# Editing a nanobody against a mycobacterial NlpC/P60 protein

The target, a Mycobacterium NlpC/P60 domain-containing protein or one domain of it: MARIAVKAALTRLGRPYVWGPKGPNQFDCSGLVHWAYAQAGITLGPDTYTQIHQGAPVARGHVEAGDLIFPHAGHVMLAISPTECVEAQQSGVPVKISPMPASYVARRPA

The starting nanobody: QVQLVESGGGLVQAGGSLRLSCAASGSTANFLLMGWYRQAPGKQRELVAAIDSGGSIYYADSVKGRFTLSRDNAKNTVYLQMNSLKPEDTAVYYCNVVLEDSYWGQGTQVTVSS

Every structure and binding effect here is inferred by computation, and none has been observed. Numbering is sequential along each chain, not by an antibody scheme.

The site includes a helical patch (target Y49, I52 and H53), a loop (H72 and A73) and a strand (V105 to R107). The nanobody's CDR1 lies across all three, while its framework, CDR2 and CDR3 also meet the helical patch. Below, residues belong to the nanobody unless marked as the target's. Each mutant is compared with the reference, the best design so far.

## S102I

What does S102I do in CDR3? Computed binding goes down sharply. Serine hydrogen-bonds to target H53 and R107, which isoleucine's hydrocarbon side chain cannot do, and the mutant has no reliable pose. Lost bonds or added bulk could be responsible.

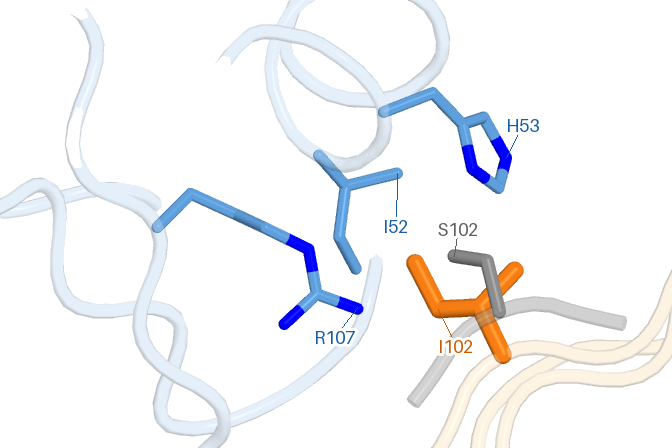
S102I beside target I52, H53 and R107, with the old side chain gray, the new one orange and target residues blue. Only one of the repeated predictions is pictured each time, with dashes for its possible hydrogen bonds; a bond that most other predictions lack is treated as absent in the text.

## L33I and S102R

How does L33I in CDR1 fare with S102R? The mutant is far inferior by the score. Leucine rested on target Y49 and A73, but now the complex cannot be placed with confidence. Arginine near target R107 may bring repulsion, though either edit could be at fault.

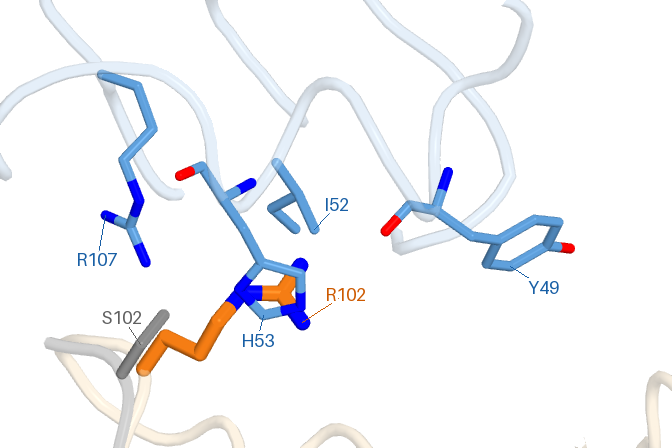
S102R overlaid on the reference pose, with target Y49, I52, H53 and R107.

## L32F

What happens with L32F in CDR1? Computed binding goes up, making this the reference. Phenylalanine keeps leucine's contacts with target I52, H72, A73 and V105 and adds F70 and P71, although V98 eases away from target I52. The broad ring probably covers this largely nonpolar patch more fully.

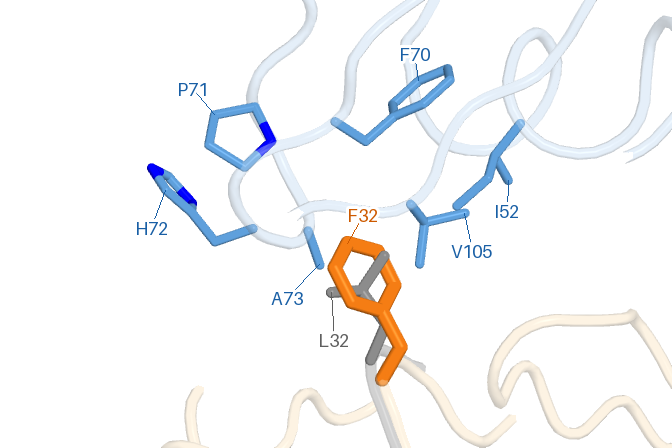
L32F among target I52, F70, P71, H72, A73 and V105.

## L33D and N96S

What follows from L33D plus N96S in CDR3? This mutant is expected to be a much weaker binder. Aspartate loses leucine's packing on target Y49, and the shorter serine loses asparagine's hydrogen bond to target H53. New packing by V98 and S102 apparently cannot compensate.

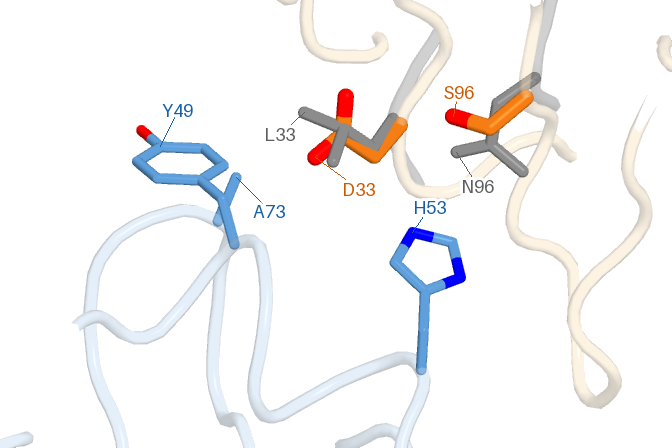
L33D and N96S near target Y49, H53 and A73.

## V98G

Does V98G in CDR3 matter? Computed binding goes down a long way. Valine only grazes target I52, H53 and R107, so contacts hardly explain why no dependable pose emerges. Glycine may leave the loop too flexible.

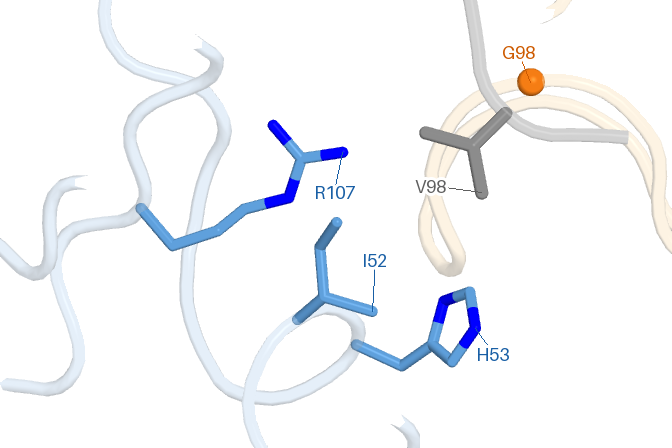
V98G overlaid on the reference pose, with target I52, H53 and R107.

## F32H and D52N

What about F32H with D52N in CDR2? By the score, the pair is greatly inferior. Histidine touches only target Y104 and V105, abandoning most of phenylalanine's patch, while position 52 stays marginal to target A73. The smaller, more polar ring is the likelier cause.

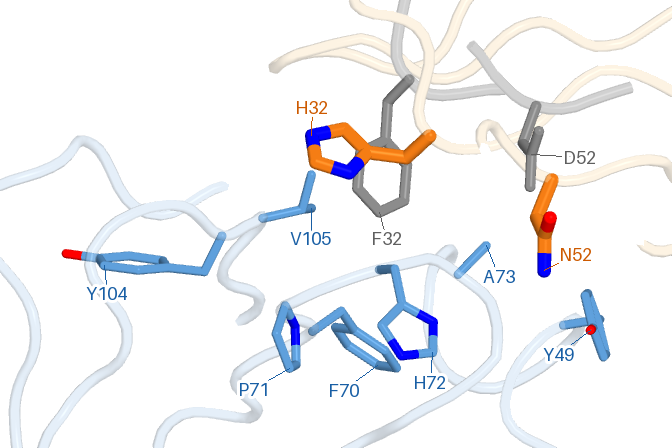
F32H and D52N with target Y49, F70 to A73, Y104 and V105.

## F32S and S102Q

Where do F32S and S102Q lead? A far weaker binder is expected. Serine removes the ring spanning target I52 to V105, glutamine lengthens a side chain that bonded to target H53, and the pose becomes uncertain. The two effects cannot be separated.

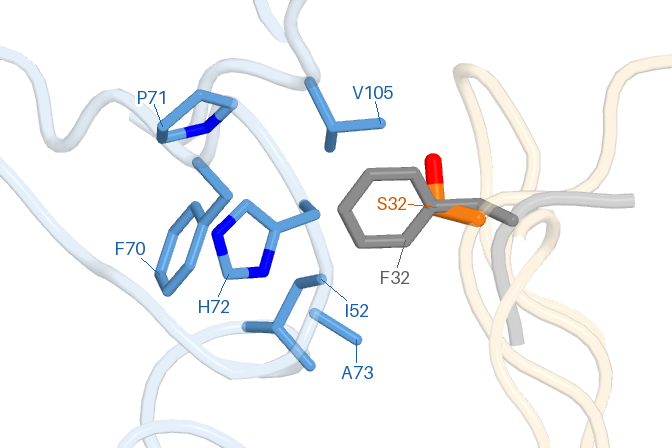
F32S facing target I52, F70 to A73 and V105.

## G54R and E100Y

How do G54R in CDR2 and E100Y in CDR3 perform? The mutant is superior by the score and becomes the reference. Where glycine made no lasting contact, arginine lies against target H72 and hydrogen-bonds to it. Tyrosine preserves glutamate's backbone bond to target R107, bonds to the backbone of target V58, and packs against target V58, R60 and V105. Either edit, or both, may supply the gain.

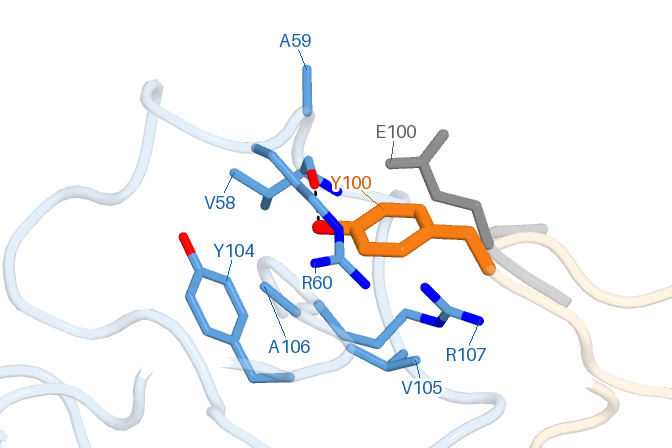
E100Y with target V58 to R60 and Y104 to R107.

## F32Q

What does F32Q change? Computed binding goes down steeply. Of phenylalanine's partners, glutamine retains only target V105, and Y100 loses its own contact with that residue. A flexible amide seems poorly suited to this nonpolar surface.

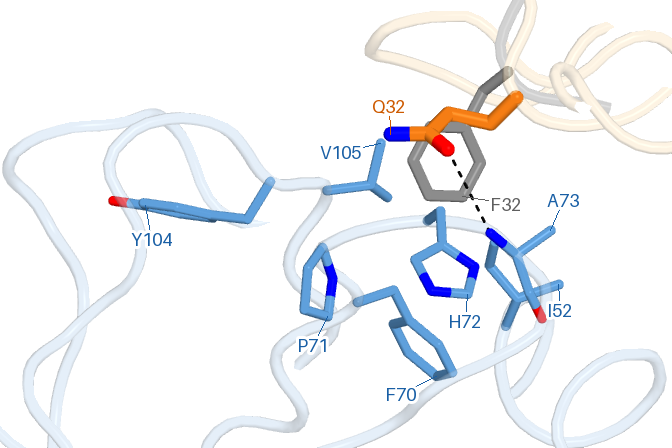
F32Q near target I52, F70 to A73, Y104 and V105.

## S56I and Y58K

What comes of S56I and Y58K in CDR2? This mutant is expected to be a stronger binder, and it takes over as the reference. Position 56 has no persistent target contact before or after, and lysine packs against target Y49 as tyrosine did. The contacts leave the gain unexplained.

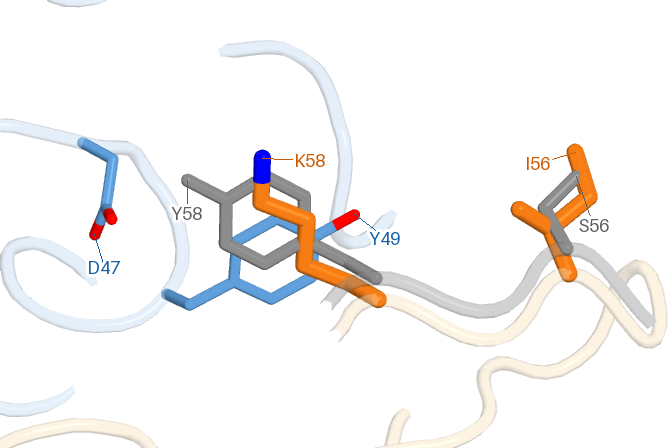
Y58K and S56I with target D47 and Y49.

## F32L and V98A

How does F32L combine with V98A? Computed binding goes down. Leucine gives up target F70 and P71, while alanine, like valine, only brushes the target. Y100 shifts toward target P57 and A59, losing bonds to the target V58 and A106 backbones, and L99 gains a backbone bond to target R107. Reduced coverage at position 32 fits the earlier L32F result, though V98A may contribute.

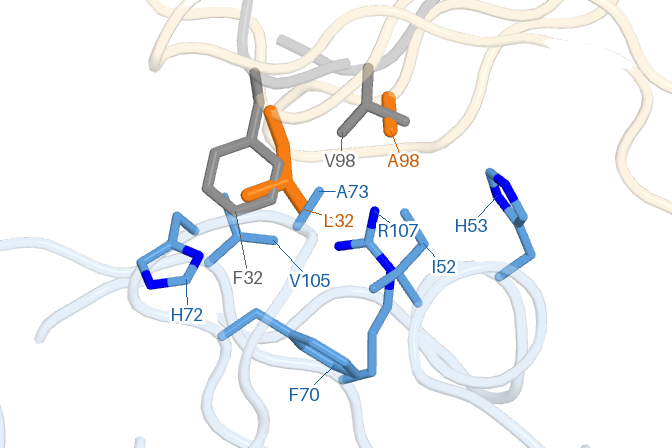
F32L and V98A with target I52, H53, F70, H72, A73, V105 and R107.

## Y100Q

What is the effect of Y100Q? Computed binding holds about level, so the reference stays. Glutamine drops tyrosine's packing and its bonds to the target V58 and A106 backbones, but bonds to the target Y104 backbone. Its own backbone still bonds to target R107. The ring appears dispensable.

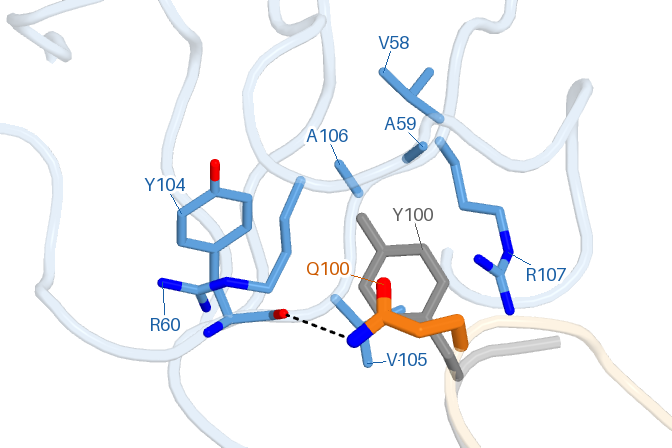
Y100Q with target V58 to R60 and Y104 to R107.

## F32V and R54K

And F32V with R54K? The result is inferior by the score. Valine reaches only target A73 and V105, and lysine loses arginine's hydrogen bond to target H72. Y100 trades its bond to target A106 for one to target A59. The shrunken side chain at 32 is a plausible cause, but is not tested alone.

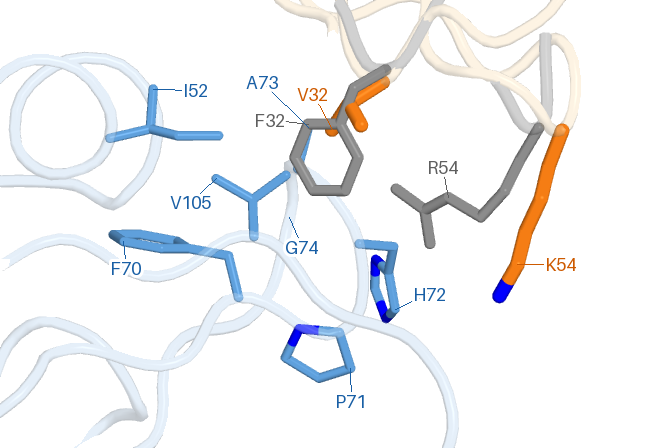
F32V and R54K with target I52, F70 to G74 and V105.

## R54P and L99Y

What do R54P and the CDR3 edit L99Y bring? Computed binding is essentially unchanged, and the reference stands. Proline loses arginine's contacts with target H72, while position 99 still just skims target V105. Unless tyrosine compensates in some unseen way, those arginine contacts count for little.

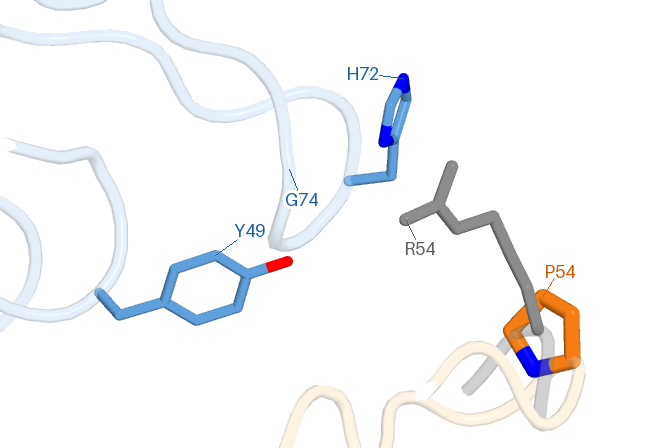
R54P near target Y49, H72 and G74.

## L33E and Y100L

How does L33E fare alongside Y100L? It is expected to be a far weaker binder. Glutamate keeps target Y49 but loses target A73, which D52 now touches, and F32 slips off target P71. L100 retains only the backbone bond to target R107. Since position 100 tolerates glutamine, the charge at 33 is the likelier problem.

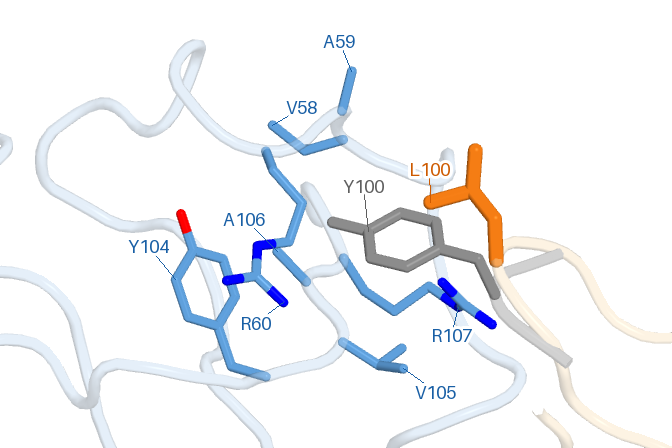
Y100L with target V58 to R60 and Y104 to R107.

## Y100F

Does Y100F make a difference? The mutant is roughly equal by the score, leaving the reference in place. Without the hydroxyl, the bonds to target V58 and A106 disappear, and the ring rests on target P57, V58 and A59. The backbone bond to target R107 survives, again suggesting latitude in this side chain.

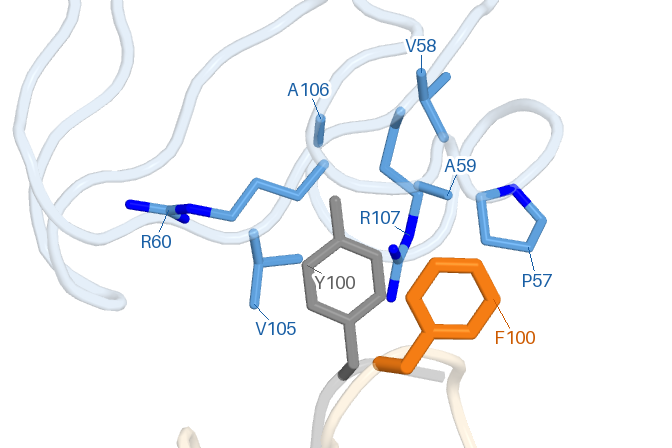
Y100F with target P57 to R60 and V105 to R107.

## F32I and L99T

What results from F32I with L99T? Computed binding goes down. Isoleucine holds target I52 and V105 but loses target F70 through A73, and threonine remains peripheral. Y100 also loses its bond to target A106, and D101 its contact with target P57. Nonpolar character alone seems insufficient at 32, although L99T may share the blame.

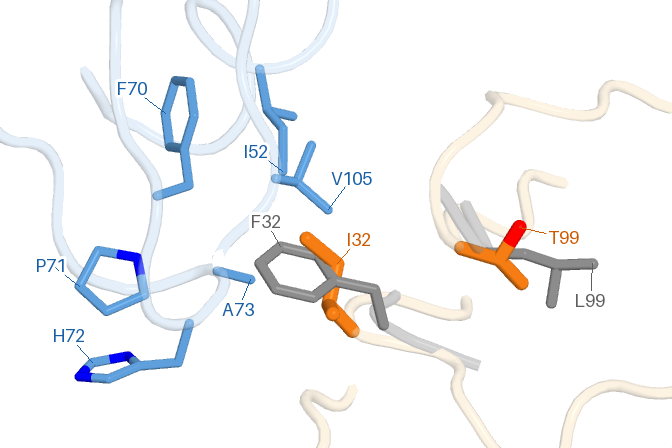
F32I and L99T with target I52, F70 to A73 and V105.

## What the target wants

The best design carries L32F, G54R, S56I, Y58K and E100Y. It has a confidently modelled interface and is far superior to the start by the score.

Its sequence: QVQLVESGGGLVQAGGSLRLSCAASGSTANFFLMGWYRQAPGKQRELVAAIDSRGIIKYADSVKGRFTLSRDNAKNTVYLQMNSLKPEDTAVYYCNVVLYDSYWGQGTQVTVSS

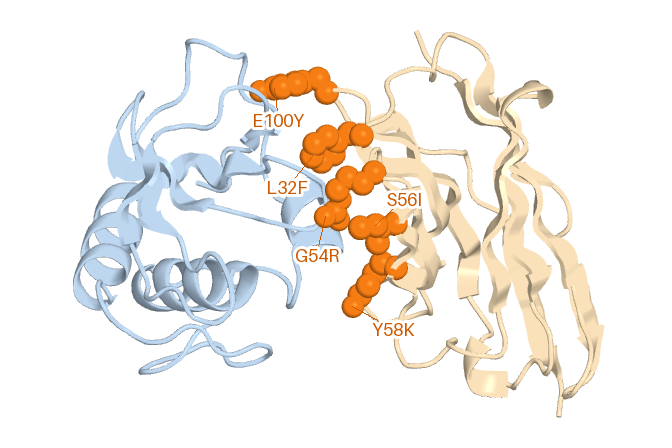
The final complex, with the target pale blue, the nanobody pale orange and the changed side chains as orange spheres.

The predictions favor a large, nonpolar ring at position 32, covering target I52, F70 to A73 and V105. Phenylalanine beats leucine and glutamine in single edits, and every paired edit that removes it also does worse.

Around target Y49 and H53, they favor keeping leucine at 33, asparagine at 96 and a small hydrogen-bonding serine at 102, though the evidence for 33 and 96 comes only from paired edits. Framework Y37, L47 and W104 support this patch but are never varied. I56 and K58 help as a pair, for reasons that remain unclear.

Position 100 accepts tyrosine, phenylalanine or glutamine, each keeping the backbone bond to target R107, and positions 54 and 99 also appear permissive. The changes to avoid, according to the predictions, are smaller or polar residues at 32, glycine at 98, and probably acids at 33 and larger side chains at 102.